Substitutions in a nanobody against an Anaerolineae SCP2 domain-containing protein

Target sequence: MAYTIEGLIAMAPKAFKVDKAKGVDTSIQVNVTGSQAGQWNVVIKDSQVTINKGAHPKPEITVTADTADILAVAEGKLDPTKALLMGKAKISGDMGEATKLMSLFM

Starting nanobody (the binder), numbered sequentially: QVQLQESGGGLVQAGGSLRLSCVASGRFFSNILNVWFRQAPGKERKFVAAIYEDVSNYAESVKGRFTISRDNAKNTVHLQMNSLKPEDTAVYYCHSLNKNLPEDYWGKGTQVTVSS

Predicted structure:
Amino acid sequence: MAYTIEGLIAMAPKAFKVDKAKGVDTSIQVNVTGSQAGQWNVVIKDSQVTINKGAHPKPEITVTADTADILAVAEGKLDPTKALLMGKAKISGDMGEATKLMSLFM
Amino acid sequence: QVQLQESGGGLVQAGGSLRLSCVASGRFFSNILNVWFRQAPGKERKFVAAIYEDVSNYAESVKGRFTISRDNAKNTVHLQMNSLKPEDTAVYYCHSLNKNLPEDYWGKGTQVTVSS
Repeated sequence: MAYTIEGLIAMAPKAFKVDKAKGVDTSIQVNVTGSQAGQWNVVIKDSQVTINKGAHPKPEITVTADTADILAVAEGKLDPTKALLMGKAKISGDMGEATKLMSLFM
Repeated sequence: QVQLQESGGGLVQAGGSLRLSCVASGRFFSNILNVWFRQAPGKERKFVAAIYEDVSNYAESVKGRFTISRDNAKNTVHLQMNSLKPEDTAVYYCHSLNKNLPEDYWGKGTQVTVSS
């Protein structure tokens, strides 16, 4: 069974690691390219996550990744930490913070 | 409880080399992301390099000059810094993140000073 980007977005709040989110207050713009292109933003505050469709007005971090790579991660074919370090995602912001924030969902 | 201790900093002339080490003590960890950051006086802390398993990544300003590596037998992460420039002057911090633990760890930092 194959995942979809919208399906992954719907599941992301359930995967959110509340105990790792202490003191995290940030906004992440997520831009997906390729066959299931779209924009979402992720807001983390008070150990809660909100995911909205569309662009955030002032994101602290912007992540751009291709549909195929995102689905490969979801299917267990690509390690998300390795994907980030290999440059399969374009990061506008601190790479170290981006890897830390990714762990909140993994 | 993990504790990180950096070493290998010092004063070096431009064009020289230094090798930083970060020794982790405490529980053995697998699947650890190790990151070097640096902070120059009056500036924000900036990413330098990261290593996770067999993959590494570098800030553009150090690519080709710095090499990050890890010795799992000694729980040590290294940063080999070649062709040093005065702009590399900073306190260098070791950072360790285990994706199975809720907390991350920082070292106390080691000063690197590159004279022109």

Nothing here is measured: all structures and effects on binding are computed predictions.

1. Q: Binder Tyr52 rests against target Thr81 and Lys82, Lys99 pairs with target Asp79, and Pro102 grazes target Asp19 and Lys20. Keep or toss p.Tyr52Asn, p.Lys99Glu and p.Pro102Phe? A: Toss; predicted binding worsens greatly. No reliable bound structure emerges. Glu99 may repel target Asp79, though any of the three substitutions could contribute.

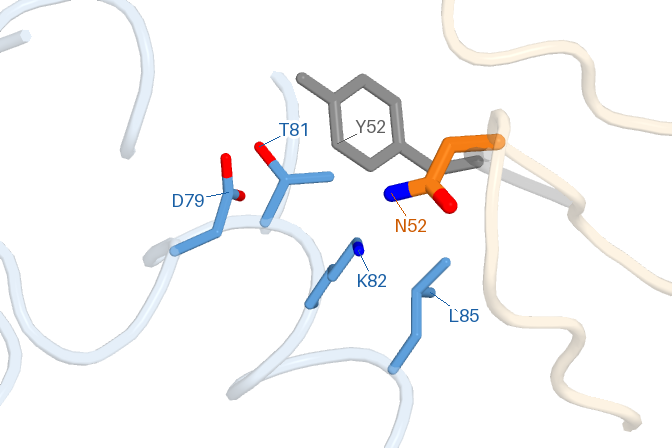
p.Tyr52Asn overlaid on the parent's pose, with the old side chain gray, the new orange, and target Asp79, Thr81, Lys82 and Leu85 blue. Dashes in these pictures mark polar contacts in a single prediction; a bond that most other predictions lack is treated as absent in the text.

2. Q: Binder Ser30 has no lasting target contact. Would p.Ser30Ile be a step backward? A: No, the prediction is more like standing still. Ile30 also stays clear. Elsewhere the binder gains contacts with target Thr81 and Asp94 but loses its salt bridge to Asp79, perhaps an even trade. The starting design remains the parent.

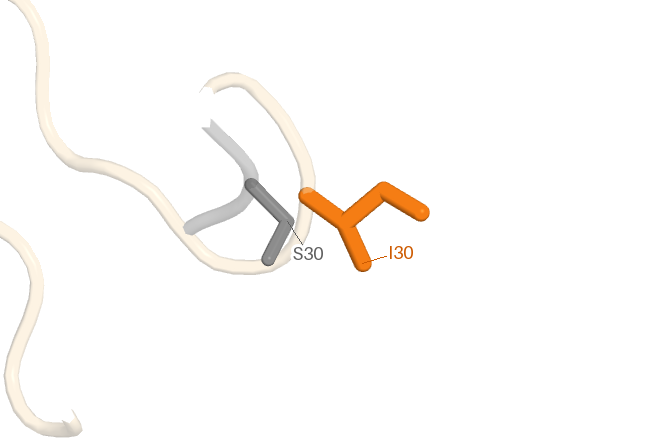
p.Ser30Ile, with no target residue near enough to draw.

3. Q: Binder Leu33 touches target Thr99, Tyr52 meets target Thr81 and Lys82, and Asp54 pairs with that lysine. Identify the impact of p.Leu33Tyr, p.Tyr52Ile and p.Asp54Glu. A: Predicted binding strength decreases sharply, so the parent stays. The binder's placement becomes uncertain, possibly because three contacting side chains change shape together.

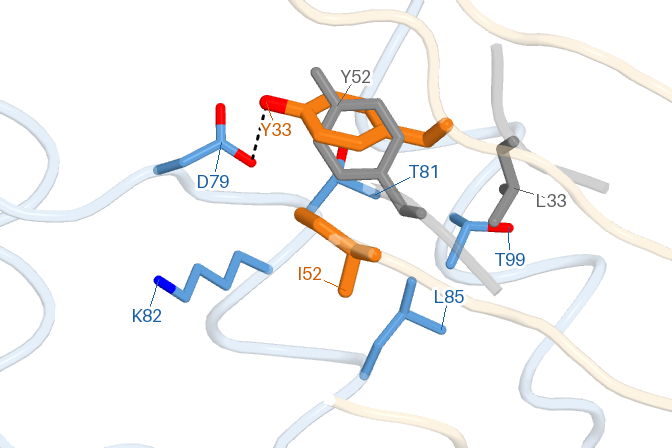
p.Tyr52Ile and p.Leu33Tyr beside target Thr81, Lys82 and Thr99.

4. Q: Binder Leu33 lies against target Thr99. State whether p.Leu33Pro is favourable or unfavourable. A: Unfavourable for predicted binding, and not kept. No dependable complex is found. Proline may remove useful nonpolar contact or distort the CDR1 backbone.

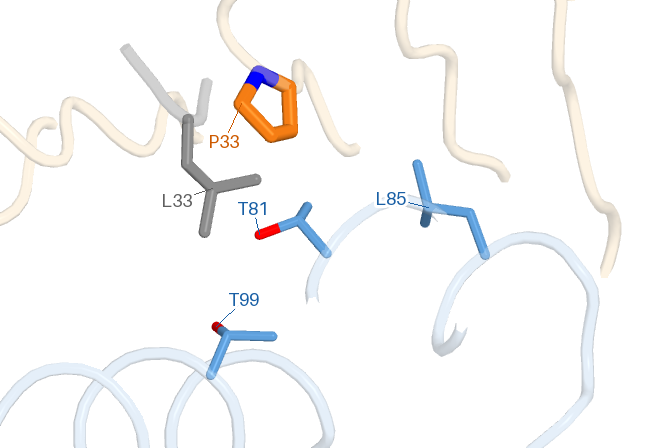
p.Leu33Pro beside target Thr81, Leu85 and Thr99.

5. Q: Binder Tyr52 contacts target Thr81 and Lys82, Val55 meets target Lys82, Leu85 and Met86, and Ser56 brushes that leucine. Do p.Tyr52Pro, p.Val55Ile and p.Ser56Ala sacrifice predicted binding strength? A: Yes, a great deal, and the parent stands. The variant cannot be placed reliably. Proline might bend CDR2, but its effect is not isolated.

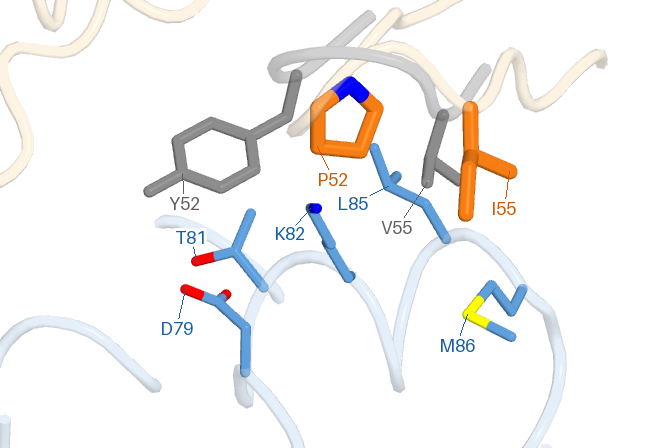
p.Tyr52Pro and p.Val55Ile overlaid on the parent's pose, near target Lys82, Leu85 and Met86.

6. Q: Binder Tyr52 leans on target Thr81 and Lys82, while Pro102 skims target Asp19 and Lys20. Keep or toss p.Tyr52Thr with p.Pro102Gly? A: Keep; predicted binding improves, making this the parent. Thr52 still touches target Lys82, and the Gly102 backbone hydrogen-bonds to target Lys20. Binder Leu33 gains target Thr81, and binder Phe47 gains target Asp94 and Gly96. Smaller residues and a freer CDR3 may let the binder settle closer, though neither substitution earns the credit alone.

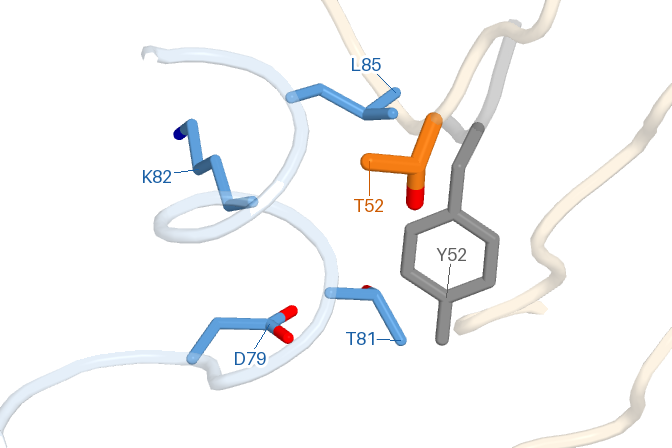
p.Tyr52Thr beside target Asp79, Thr81, Lys82 and Leu85.

7. Q: In this parent, Asn98 and Asp104 lack stable target contacts, and Glu103 grazes target Lys20. Would p.Asn98Asp, p.Glu103Asp and p.Asp104Pro be a step backward? A: Yes, predicted binding worsens severely, and the set is dropped. No trustworthy complex remains. The old contacts explain little; proline may constrain CDR3 unhelpfully.

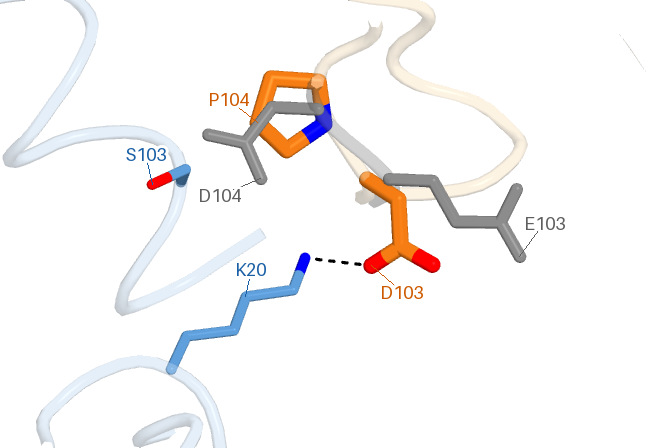
p.Glu103Asp and p.Asp104Pro near target Lys20 and Ser103.

8. Q: Binder Ile32 has no steady partner, Asn57 touches target Leu85 and hydrogen-bonds to its backbone, and Glu103 brushes target Lys20. Identify the impact of p.Ile32Thr, p.Asn57Lys and p.Glu103Asp. A: Predicted binding strength increases, and all three carry forward. Thr32 remains unengaged, Lys57 touches target Leu85 without the hydrogen bond, and Asp103 forms a salt bridge with target Lys20. Binder Val35 and Phe37 reach target Met95, and Thr52 hydrogen-bonds to target Thr81, while binder Phe47 loses its gains from step 6. The new pairing and nonpolar contacts plausibly outweigh the losses.

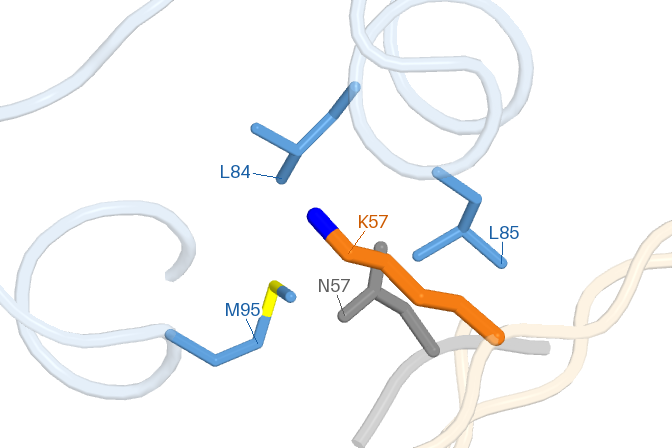
p.Asn57Lys beside target Leu84, Leu85 and Met95.

9. Q: Binder Lys99 pairs with target Asp79, hydrogen-bonds to target Thr81 and touches target Met106. Binder Asn98 and Gly102 graze that methionine, the glycine also skimming target Lys20 and Ser103. State whether combining p.Asn98Tyr, p.Lys99Phe and p.Gly102Val is favourable or unfavourable. A: Strongly unfavourable in the prediction, so the parent stays. The new contacts are uncertain, but phenylalanine cannot supply lysine's polar bonds, which probably contributes.

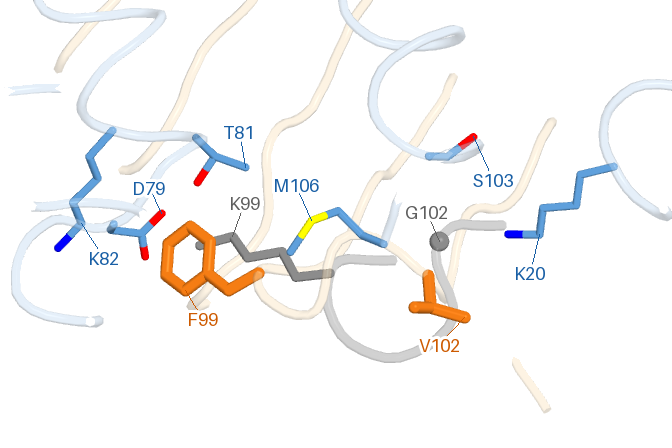
p.Lys99Phe and p.Gly102Val near target Lys20, Asp79, Thr81 and Met106.

10. Q: Binder Asp104 only just reaches target Lys100 and Ser103. Does p.Asp104Glu sacrifice predicted binding strength? A: No, predicted strength improves, giving a new parent. Glu104 forms a salt bridge with target Lys100, hydrogen-bonds to its backbone and to target Thr99, and rests against target Ser103. The charge is unchanged, so the extra methylene's reach is the likely reason.

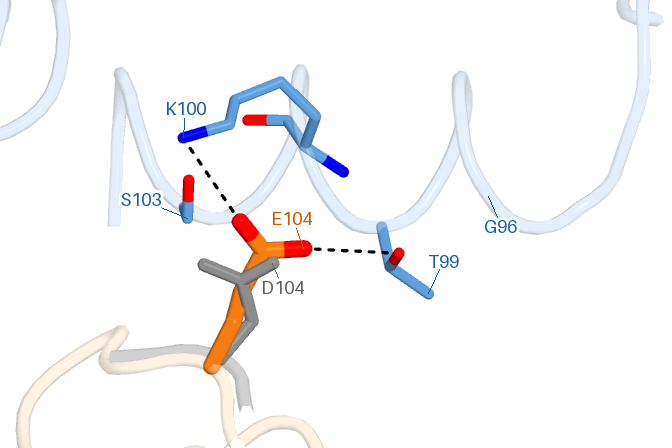
p.Asp104Glu beside target Thr99, Lys100 and Ser103.

11. Q: Binder Thr52 hydrogen-bonds to target Thr81 and touches target Lys82 and Leu85; binder Lys57 also meets that leucine. Keep or toss p.Thr52His with p.Lys57Ile? A: Toss; predicted binding is far worse. No clear arrangement emerges. Histidine may forfeit threonine's hydrogen bond, but size alone is a doubtful explanation, since tyrosine fits the starting design, and Ile57 could share the blame.

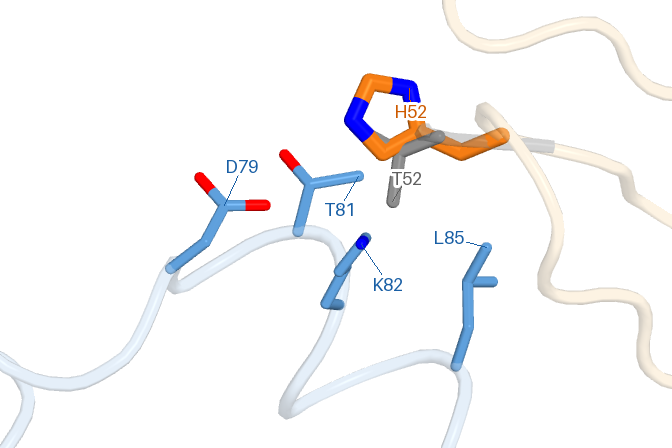
p.Thr52His beside target Thr81, Lys82 and Leu85.

12. Q: Binder Asn98 holds no consistent target contact. Would p.Asn98Asp be a step backward? A: No, predicted binding roughly stands still, and the parent is retained. Asp98 merely brushes target Met106. With Asp103 also tolerated in the binder, suspicion for step 7 falls on p.Asp104Pro, although the parents differ.

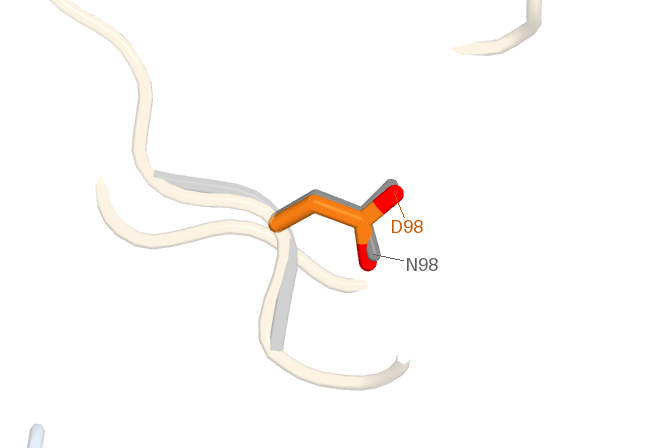
p.Asn98Asp, with no target residue near enough to draw.

13. Q: The backbone of binder Leu101 hydrogen-bonds to target Lys20, and Gly102 skims target Lys20, Ser103 and Met106. Identify the impact of p.Leu101Trp and p.Gly102Leu. A: Predicted binding strength falls steeply, and both are discarded. The binder finds no convincing position. Added bulk may crowd this turn, or it may need glycine's flexibility.

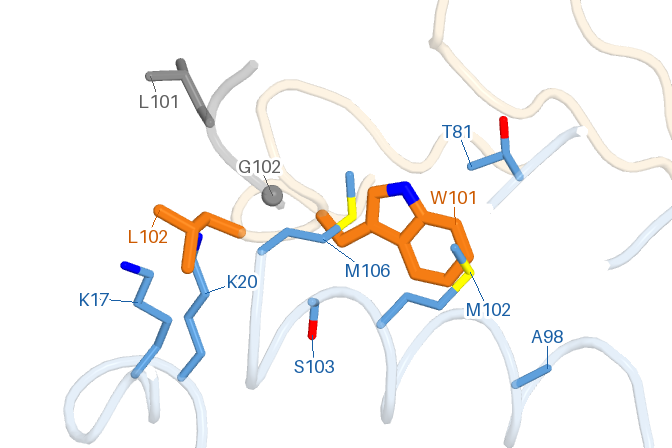
p.Leu101Trp and p.Gly102Leu overlaid on the parent's pose, near target Lys20, Met102, Ser103 and Met106.

14. Q: Binder Glu53 forms a salt bridge with target Lys82 but sits near the like-charged target Asp79. State whether p.Glu53Arg is favourable or unfavourable. A: Unfavourable for predicted binding, so Glu53 stays. Arg53 hardly reaches either residue. Attraction to the lysine apparently matters more than relieving repulsion from the aspartate.

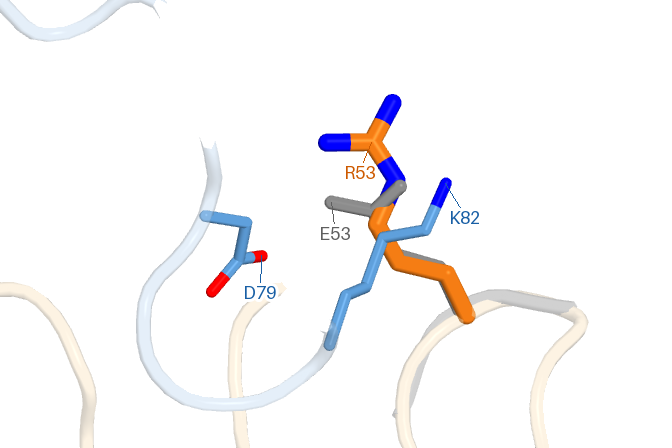
p.Glu53Arg beside target Asp79 and Lys82.

15. Q: Binder Ser56 grazes target Leu85, and Asp103 pairs with target Lys20. Do p.Ser56Gly and p.Asp103Asn sacrifice predicted binding strength? A: No, it is roughly preserved, and the parent is unchanged. Gly56 has no lasting contact, while Asn103 hydrogen-bonds to target Lys20, suggesting that a neutral partner can replace the salt bridge.

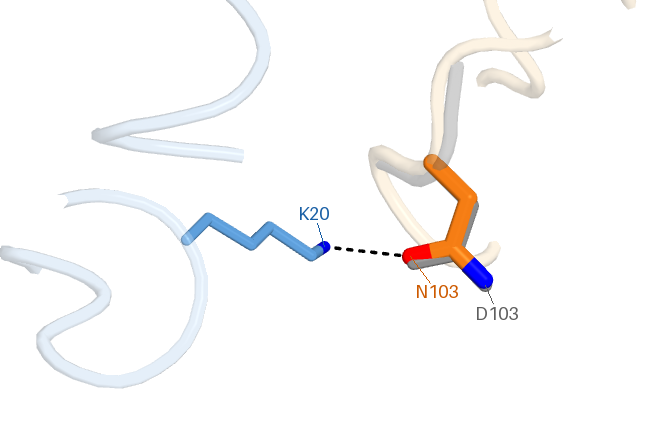
p.Asp103Asn beside target Lys20.

16. Q: Binder Leu33 meets target Thr81 and Leu85, Val55 meets target Lys82 and Leu85, and Gly102 brushes target Lys20, Ser103 and Met106. Keep or toss p.Leu33Val, p.Val55Leu and p.Gly102Ser? A: Toss; predicted binding worsens greatly. Without a reliable complex the cause is unclear; a poorer fit around target Leu85 and a stiffer CDR3 are both plausible.

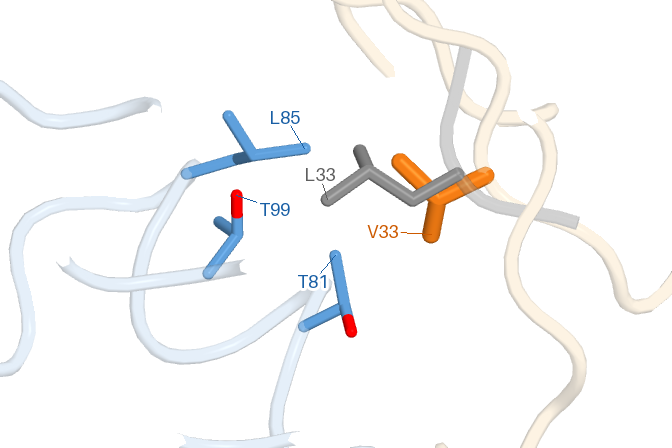
p.Leu33Val beside target Thr81, Leu85 and Thr99.

17. Q: Binder Asn100 makes no sustained target contact. Would p.Asn100Val be a step backward? A: No, the prediction is closer to standing still, and the parent stays. Val100 is likewise unengaged, which may explain the tolerance. A new salt bridge between binder Arg45 and target Asp94 brings no evident benefit.

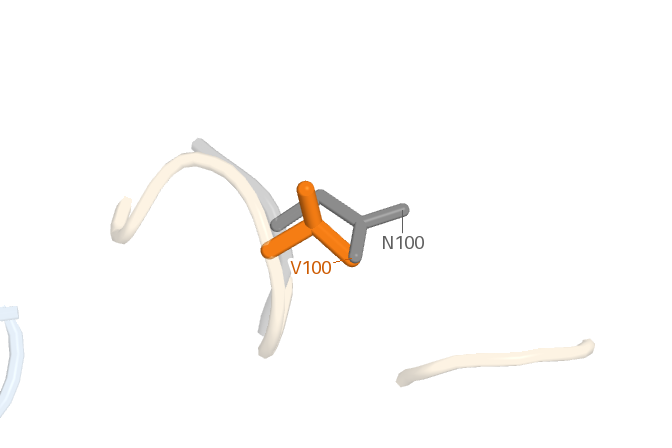
p.Asn100Val, with no target residue near enough to draw.

The best design comes from step 10 and is predicted to bind far better than the start. It carries p.Ile32Thr, p.Tyr52Thr, p.Asn57Lys, p.Pro102Gly, p.Glu103Asp and p.Asp104Glu.

Final sequence: QVQLQESGGGLVQAGGSLRLSCVASGRFFSNTLNVWFRQAPGKERKFVAAITEDVSKYAESVKGRFTISRDNAKNTVHLQMNSLKPEDTAVYYCHSLNKNLGDEYWGKGTQVTVSS

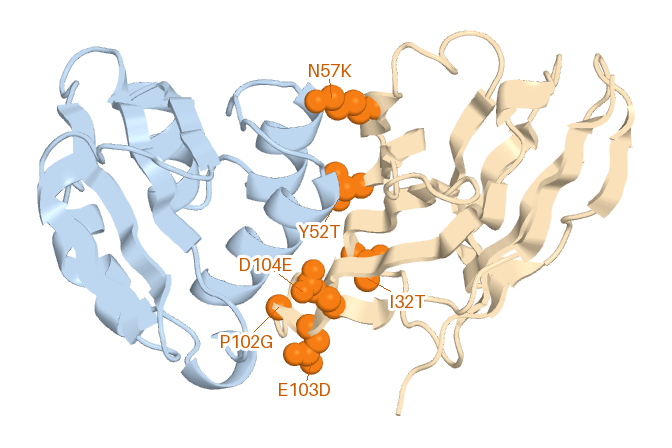
The final complex, with the target pale blue, the binder pale orange and substituted side chains as orange spheres.

Against this target, the predictions favour complementary charges with enough reach: binder Glu53 and Asp54 for target Lys82, Lys99 for target Asp79, and Glu104 for target Lys100. Target Lys20 appears to accept aspartate or asparagine at binder position 103. They also favour nonpolar cover, with binder Leu33, Ala50 and Val55 on target Leu85, binder Val35, Phe37 and Phe47 on target Met95, and binder Leu97 on target Met102 and Met106.

A small, hydrogen-bonding Thr52 and a flexible Gly102 seem to suit the binder, although neither is tested alone. The predictions argue against proline at binder position 33 and arginine at 53 and, less certainly, against proline at 52 or 104, losing Lys99, or enlarging Gly102.